User: The target is a bacterial acyltransferase: MLCLPTTETPIPHLSIGQGTVIGRFAHIVSTVNVVIGEKVLIADRVYISDNLHSFDDIEKSVIDQPVVSAGKVNIGDNVWIGEGVSIVGASIGRNSVVGANSVVIHDIPKYSVAVGSPAKVIKQYNFETKRWEKIDARR

The starting nanobody is: QWQLVESGGGLVQAGGSLRLSCTASGFISDAYYAGWYRQTAGNEREWVAFIIGEVNTKYADSVKGRFTISRDNAKNTVYLQMNSLKPEDTAVYYCTARDIATSTSSWGQGTPVTVSS

The predicted pose of the binder on its target:
């Protein structure tokens, strides 16, 4: 886990709620604000970041560019994040599931199942029918 | 590896508009973020804007309200719409992108923009 100051905020924040389980080889980077809720299941090899400078490992410092926030990352309670998922600058609502090897760069609503690169919601829980129901992905 | 090609730069009078394009040639997944930097003579590159996914946009304070970044995944192209241009916007504009799914990144070679008084 790594907290890095940025030119936008001098004090990065990372919080992890009670009962959350983090798999092996997780890489969680906070330069502004990463909040992980309670009872979150984070599988192996998950990457979570609220910043954009990590892509320039080779070319970054040559021009001394400031670190840019990708946006707040908020992982809601009871979320299940599959193995090998990357989350960059996007939040996941409570009680949602992200399928293995997905790339999350758009916010995922609560009570949703999302998969893919980029991740898209494929199911949402319907409280009236008490079922996970498919979403029309064509929109 | 995919590469980035900028276009759309040129000479424009203050108050005018330009649209820059940055197109990936080769394979890039839709799971990328991209942005624009600019550089004036004798200075370091300055961040201008980023887009993550299709709707998450970030702007430097100096361009907020005047510049808009967008992307068209069907064309693998990122745009920078520059309105209400000022002489201070004169620079070489560089695009950059990172494909998160493959952990690959690239910079364009730059497109010059000159804003005259």
């Amino acid at each position: 886990m790594l907290c890095l100051p940025t030119t936008e905020t001098p004090i990065p924040h990372l919080s992890i709620g009670q009962g959350t389980v983090i798999g092996r080889f997780a890489h969680i980077v906070s330069t502004v604000n990463v909040v992980i809720g309670e009872k979150v299941l984070i599988a192996d090899r998950v990457y979570i970041s609220d910043n954009l400078h990590s892509f320039d490992d080779i070319e970054k410092s040559v021009i001394d560019q400031p670190v840019v926030s990708a946006g707040k990352v908020n992982i809601g309670d009871n979320v299940w994040i599959g193995e090998g998922v990357s989350i960059v600058g996007a939040s996941i609502g409570r009680n949602s599931v992200v399928g293995a090897n997905s790339v999350v760069i758009h916010d995922i609503p609560k009570y949703s199942v999302a998969v893919g690169s980029p991740a898209k919601v494929i199911k949402q829980y319907n409280f009236e029918t008490k079922r996970w129901e498919k979403i029309d992905a064509r929109r | 590896q995919w590469q980035l090609v900028e276009s759309g730069g040129g000479l424009v009078q203050a108050g005018g508009s330009l649209r820059l394009s940055c197109t990936a040639s080769g394979f890039i997944s839709d799971a990328y973020y991209a942005g624009w930097y600019r550089q004036t003579a004798g200075n370091e590159r300055e961040w201008v804007a980023f887009i993550i996914g299709e709707v998450n946009t970030k702007y430097a304070d100096s361009v907020k309200g005047r510049f808009t970044i967008s992307r068209d995944n069907a064309k693998n192209t990122v745009y920078l719409q520059m309105n209400s241009l000022k002489p201070e916007d004169t620079a070489v504009y560089y695009c950059t992108a990172r494909d998160i799914a493959t952990s690959t990144s690239s910079w364009g070679q730059g497109t010059p923009v000159t804003v005259s008084s």

All structures and binding effects discussed here are computed predictions, not measurements.

The first round is I52L in CDR2, numbering each chain sequentially. Is this variant expected to bind the target worse?

Expert: No, better. Both side chains touch the target's L52 and I105, but leucine trades target A70 for V88 and G89. Its shape may suit this hydrophobic patch better, though neighboring contacts shift too. The I52L variant becomes the template.

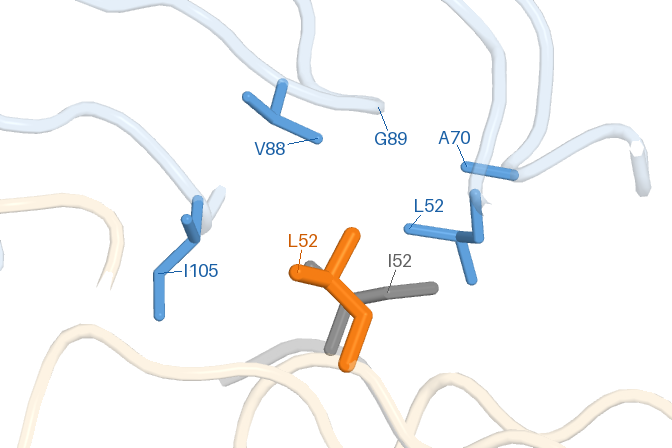
I52L beside target L52, A70, V88, G89 and I105, with the old side chain gray, the new one orange and target residues blue. Dashes in these pictures mark polar contacts in a single prediction; the text follows the consensus of the predictions, so the two can differ.

User: Can you tell me whether N56Y, also in CDR2, improves or worsens predicted binding?

Expert: It worsens it greatly. The binder's N56 hydrogen-bonds to the backbone of target A70, and with tyrosine the nanobody cannot be placed reliably. The ring may be too bulky for this short polar link.

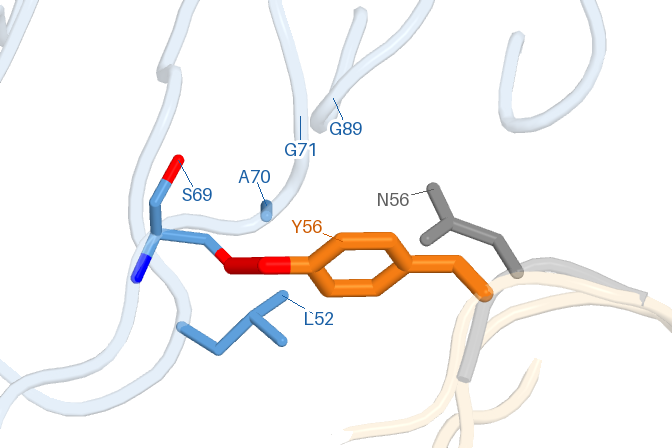
N56Y near target L52, S69, A70, G71 and G89.

User: Up, down or flat: how does K58Y in CDR2 affect modelled binding?

Expert: Flat. Lysine rests against target V68 and A70. Tyrosine meets target L52 and A70 and bonds to the A70 backbone, but the binder's N56 and E54 lose their hydrogen bonds to target A70 and H106. Gains and losses plausibly cancel, and the template keeps K58.

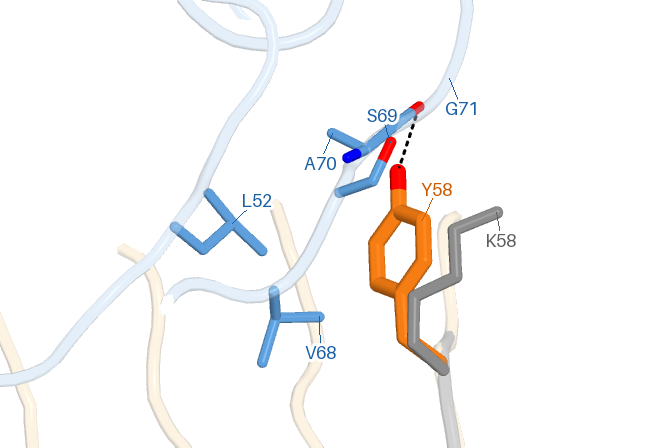
K58Y with target L52, V68, S69, A70 and G71.

User: Is G53T+S103R, spanning CDR2 and CDR3, predicted to bind worse?

Expert: No, better. Glycine only grazes target I105 and H106, whereas threonine has a small side chain to settle against both. At binder position 103, serine has no stable contact and arginine just brushes target Y47. The binder's E54 loses its bond to target H106. The added packing may help, but neither change can be credited alone. Both enter the template.

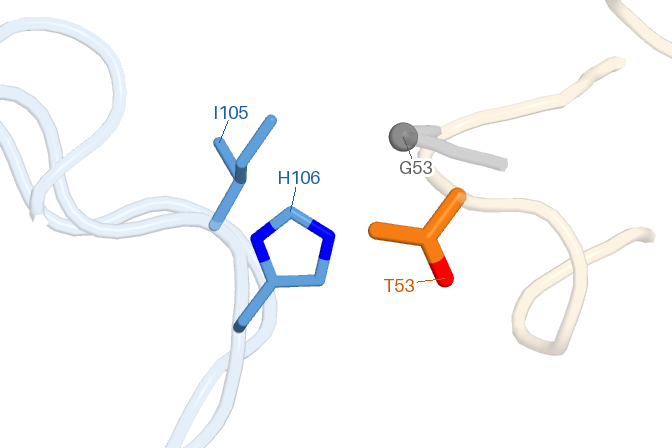
G53T beside target I105 and H106.

User: Does T53W improve or worsen computed binding?

Expert: It worsens it sharply. Threonine's fit against target I105 and H106 gives way to a complex with no dependable arrangement, suggesting too little room for an indole ring.

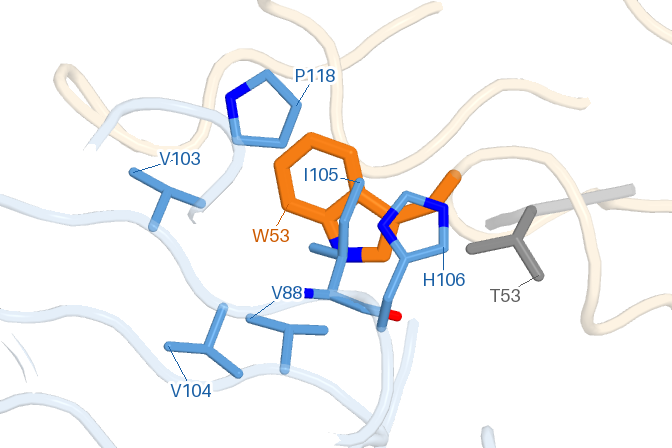
T53W laid onto the earlier design's pose, near target V103, I105, H106 and P118.

User: Up, down or flat: what is the prediction for Y33W in CDR1?

Expert: Down. Tyrosine lies against target L52 and hydrogen-bonds to the backbone of target H53. Tryptophan touches both but lacks that bond, and the binder's F50, K58 and R98 lose contact with target H53, A70 and F55, respectively. The missing hydroxyl and larger ring may both contribute, so Y33 stays.

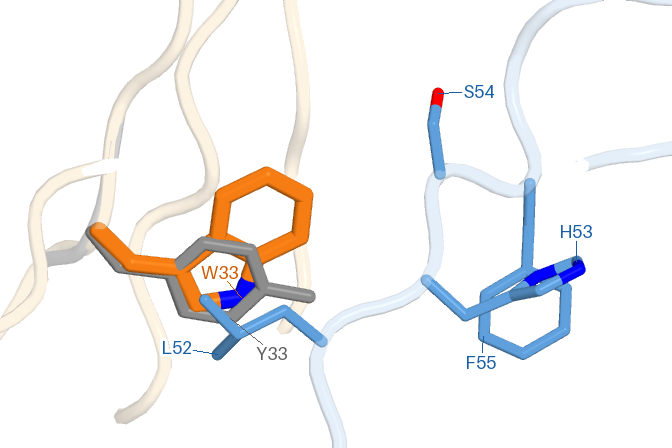
Y33W with target L52, H53, S54 and F55.

User: Is S29D+T53R, in CDR1 and CDR2, expected to bind worse?

Expert: Yes, much worse. In the template, S29 skims target S117 and T53 sits against target I105 and H106; the variant has no trustworthy placement. Crowding at position 53 would agree with the tryptophan result, but the aspartate's share is unknown.

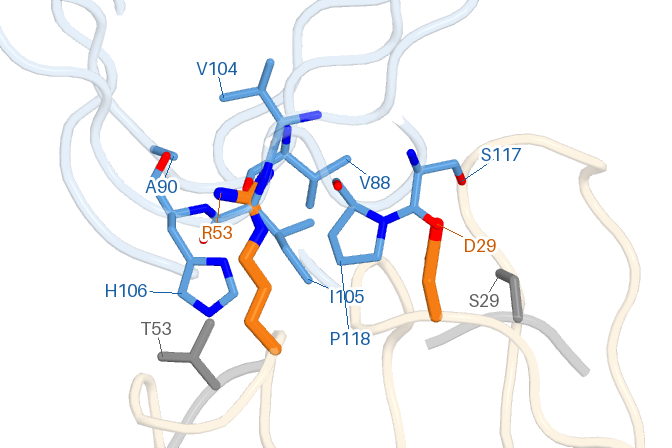
S29D+T53R laid onto the earlier design's pose, near target I105, H106, S117 and P118.

User: Can you tell me whether L52N+N56S in CDR2 improves or worsens modelled binding?

Expert: It worsens it greatly, leaving the binding geometry unresolved. The binder's L52 normally contacts target L52, V88, G89 and I105, a greasy surface that probably suits a polar amide poorly. Serine may also be too short to keep N56's bond to the target A70 backbone. Either change could be responsible.

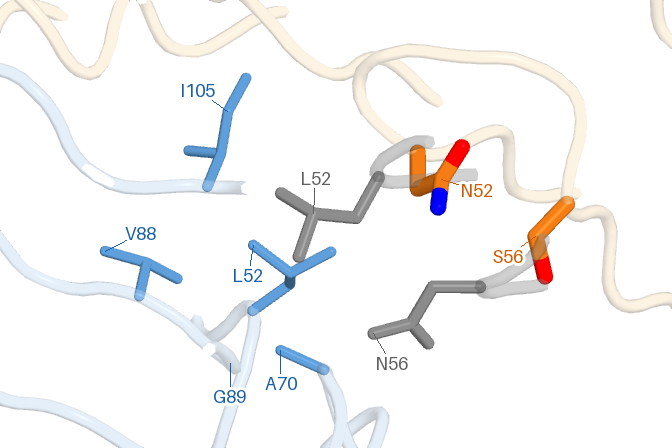
L52N+N56S with target L52, A70, V88, G89 and I105.

User: Up, down or flat: how does Y33D+L52N affect predicted binding?

Expert: Far down. Both original side chains help cover the target's L52, and Y33 also bonds to the backbone of target H53. No credible complex emerges with the replacements. Burying charged or polar groups against hydrophobic ones is costly, a likely explanation, although the two effects are not separated.

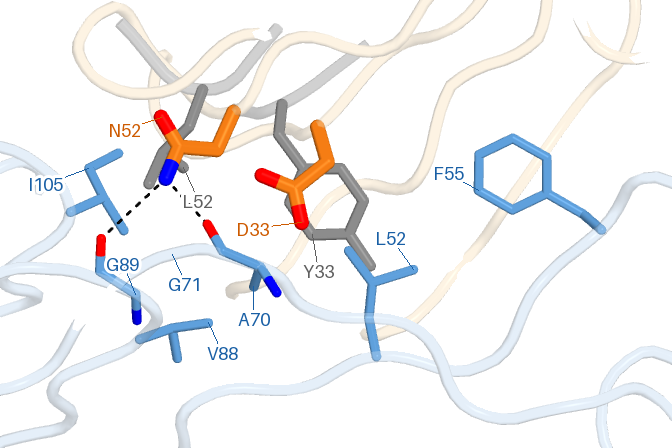
Y33D+L52N among target L52, F55, A70, V88 and I105.

User: Is T53E predicted to bind worse?

Expert: Yes, worse. Glutamate still meets target I105 and H106, and the binder's R103 gains bonds to the backbone of target R45 and G84. However, binder L52 loses target V88 and G89, and binder A31 loses target S117. The longer, charged side chain may nudge the nanobody off its hydrophobic seat. T53 stays.

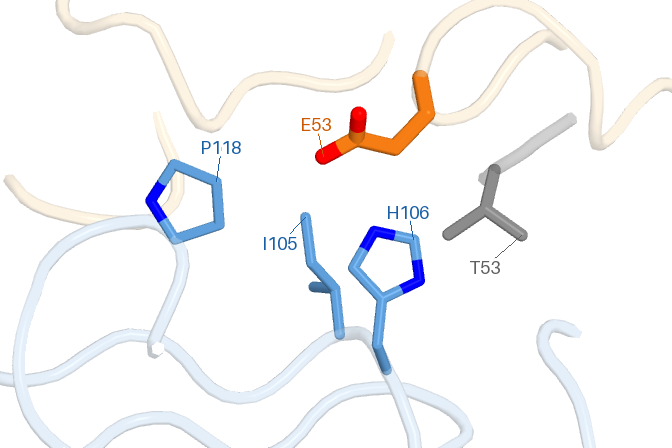
T53E beside target I105, H106 and P118.

User: Does D30G in CDR1 improve or worsen expected binding?

Expert: Neither; it looks neutral. Aspartate only brushes target S117 and P118, and glycine is similarly marginal there and at target I105. Some packing elsewhere is lost without apparent cost. This side chain seems to contribute little, and the template retains D30.

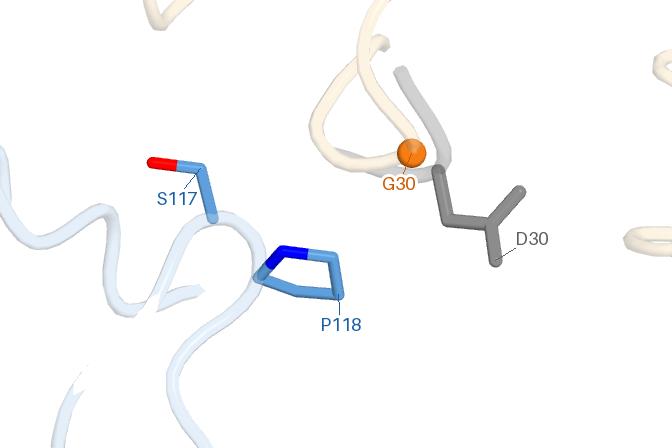
D30G near target S117 and P118.

User: Up, down or flat: how does A31W+R98L, in CDR1 and CDR3, affect computed binding?

Expert: Steeply down. The binder's A31 nestles against target V103, S117 and P118, while its R98 leans on target F55. The variant cannot be positioned with confidence, and this pair alone does not show which change is to blame.

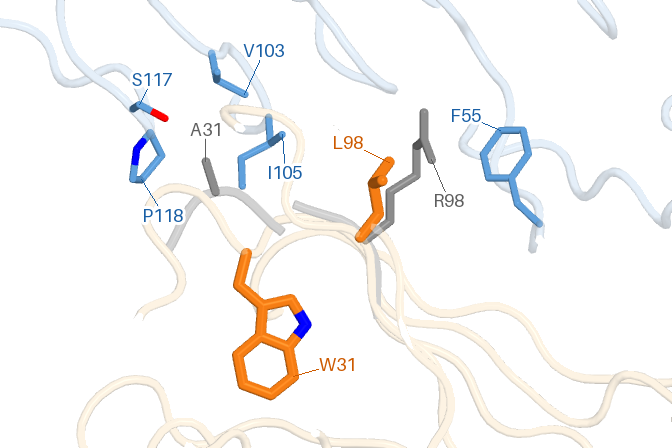
A31W+R98L laid onto the earlier design's pose, with target F55, V103, S117 and P118.

User: Is A31W alone expected to bind worse than the template?

Expert: Yes, much worse, again without a reliable placement. Alanine's methyl group probably occupies a space by target V103, S117 and P118 that cannot hold tryptophan. This change is enough to account for the previous round, leaving the effect of R98L unknown.

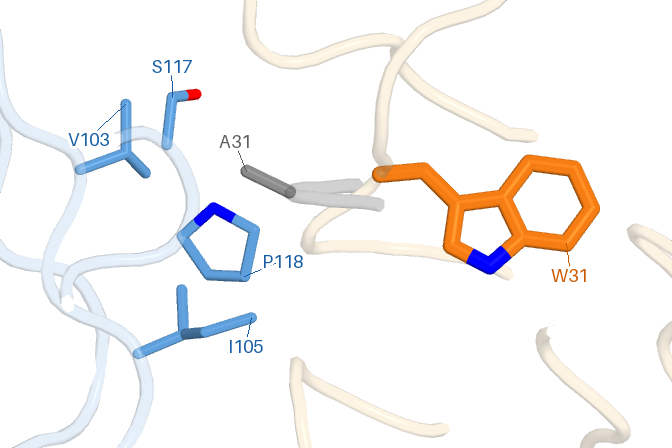
A31W laid onto the earlier design's pose, beside target V103, I105, S117 and P118.

User: Can you tell me whether I100L in CDR3 improves or worsens predicted binding?

Expert: It improves it. Both isomers contact target V88 and V103, so their own contacts do not explain the gain. Elsewhere, the binder's Y37 and R103 gain hydrogen bonds to the backbone of target S54 and R45, though R103 approaches R45's like charge and some packing is lost. Moving the side chain's branch may let the interface settle differently. L100 joins the template.

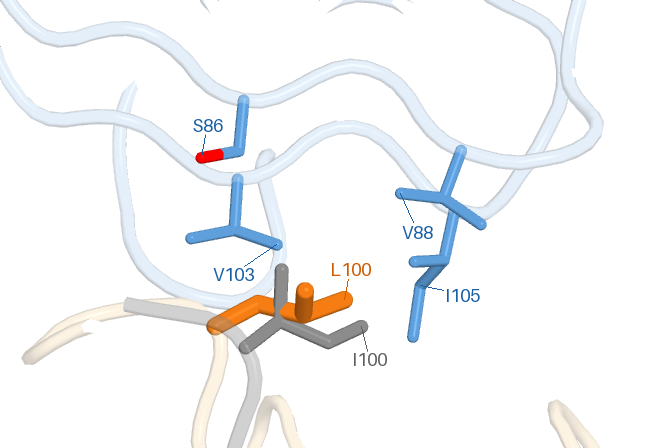
I100L with target S86, V88, V103 and I105.

User: Up, down or flat: what is the prediction for F50R+R103Y, in CDR2 and CDR3?

Expert: Far down. At binder position 50, arginine keeps phenylalanine's contacts with target L52 and V68, loses H53 and bonds to the S69 backbone. At binder position 103, tyrosine keeps the bond to target S86 but forfeits those to the backbone of R45, G84 and V85. The binder's Y37 and W107 also lose contacts with target S54. Both the lost bonds and a charge amid hydrophobic residues could matter. Neither change is kept.

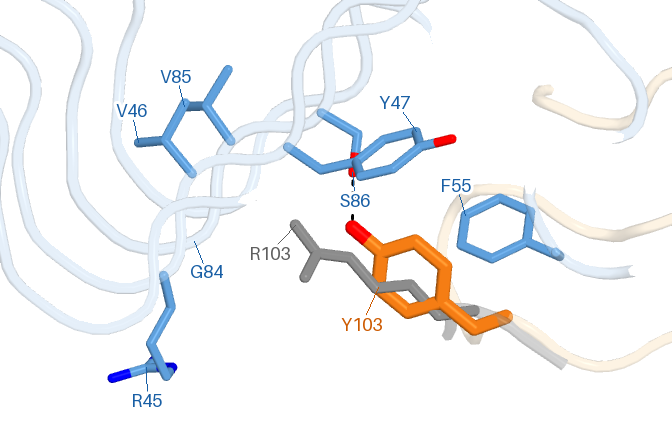
R103Y near target R45, Y47, G84, V85 and S86.

User: Is Y33F expected to bind worse?

Expert: Yes, worse. The ring still touches target L52 and now reaches F55, but without the hydroxyl it cannot bond to the target H53 backbone. The binder's Y37 and W107 also lose bonds to the backbone of target S54 and F55. Together with Y33W, this suggests that an aromatic ring alone is not enough.

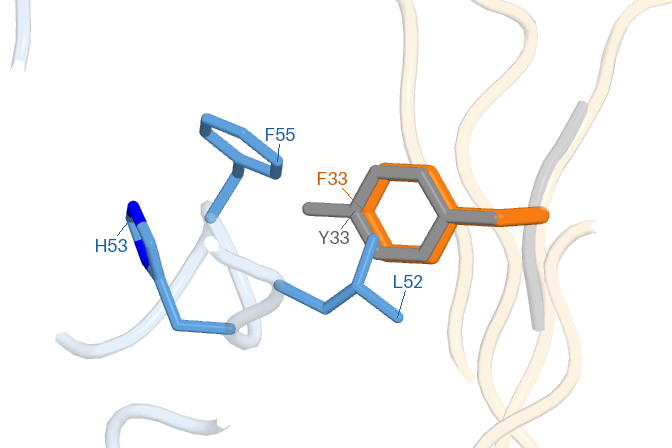
Y33F beside target L52, H53 and F55.

User: Does S105P in CDR3 improve or worsen modelled binding?

Expert: It worsens it greatly. Serine rests against target F55, while proline makes no lasting contact. The binder's Y37 loses its bond to the target S54 backbone, and its W107 slips off S54, despite new contacts elsewhere. Proline restricts the backbone and lacks an amide hydrogen, so it may distort the loop.

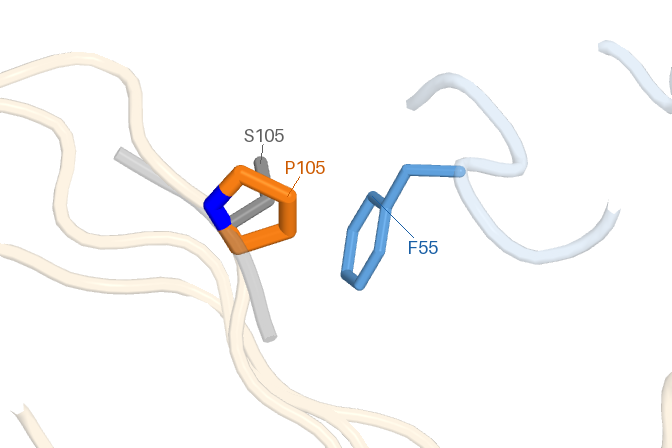
S105P beside target F55.

User: Up, down or flat: how does L52I in the binder affect predicted binding?

Expert: Down. Isoleucine keeps target L52 and I105 but exchanges V88 for A70, and the binder's W107 loses its bond to the target F55 backbone. This mirrors the first round and supports the idea that reaching V88 matters. Leucine stays.

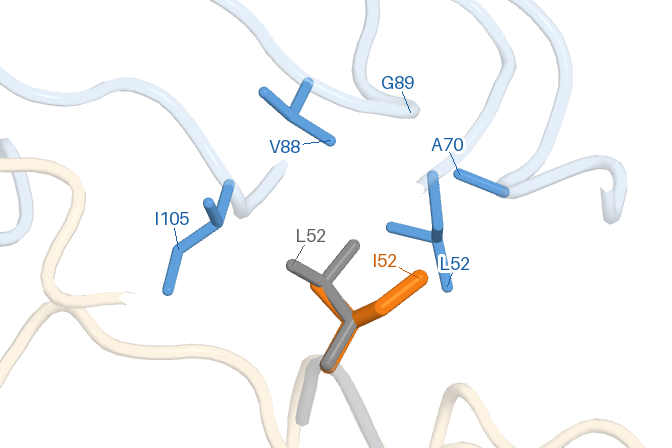
L52I with target L52, A70, V88, G89 and I105.

User: Which design ranks best overall?

Expert: The template carrying I52L+G53T+I100L+S103R. It is predicted to bind far better than the start, with moderate confidence in the modelled interface.

Its sequence is: QWQLVESGGGLVQAGGSLRLSCTASGFISDAYYAGWYRQTAGNEREWVAFILTEVNTKYADSVKGRFTISRDNAKNTVYLQMNSLKPEDTAVYYCTARDLATRTSSWGQGTPVTVSS

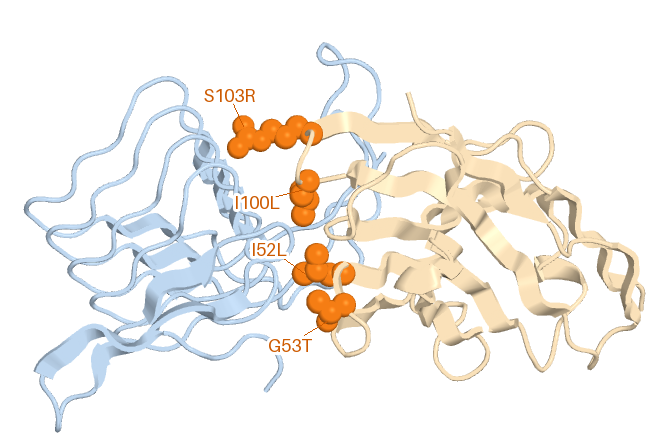
The whole final complex, with the target pale blue, the binder pale orange and side chains that differ from the start as orange spheres.

User: What does this target want from a binder?

Expert: The predictions favor closely fitted hydrophobic packing combined with hydrogen bonds to the target's backbone. Leucine is preferred to isoleucine at binder positions 52 and 100, covering target L52, V88, V103 and I105, while binder W47 and F50 cover target V68. Compact side chains suit binder positions 31 and 53: alanine by target P118, and threonine by target I105 and H106.

For hydrogen bonds, they favor tyrosine at binder position 33, reaching target H53, and asparagine at 56, reaching target A70. The binder's R103 engages target R45 and G84 through S86, though its benefit is never isolated. Binder Y37, R98, S105 and W107 hold the target loop around S54 and F55.

The predictions disfavor bulky rings at binder positions 31, 53 and 56, glutamate at 53, loss of the hydroxyl at 33 and proline at 105. Polar or charged replacements at 50 and 52 also look risky, although that evidence comes only from paired changes.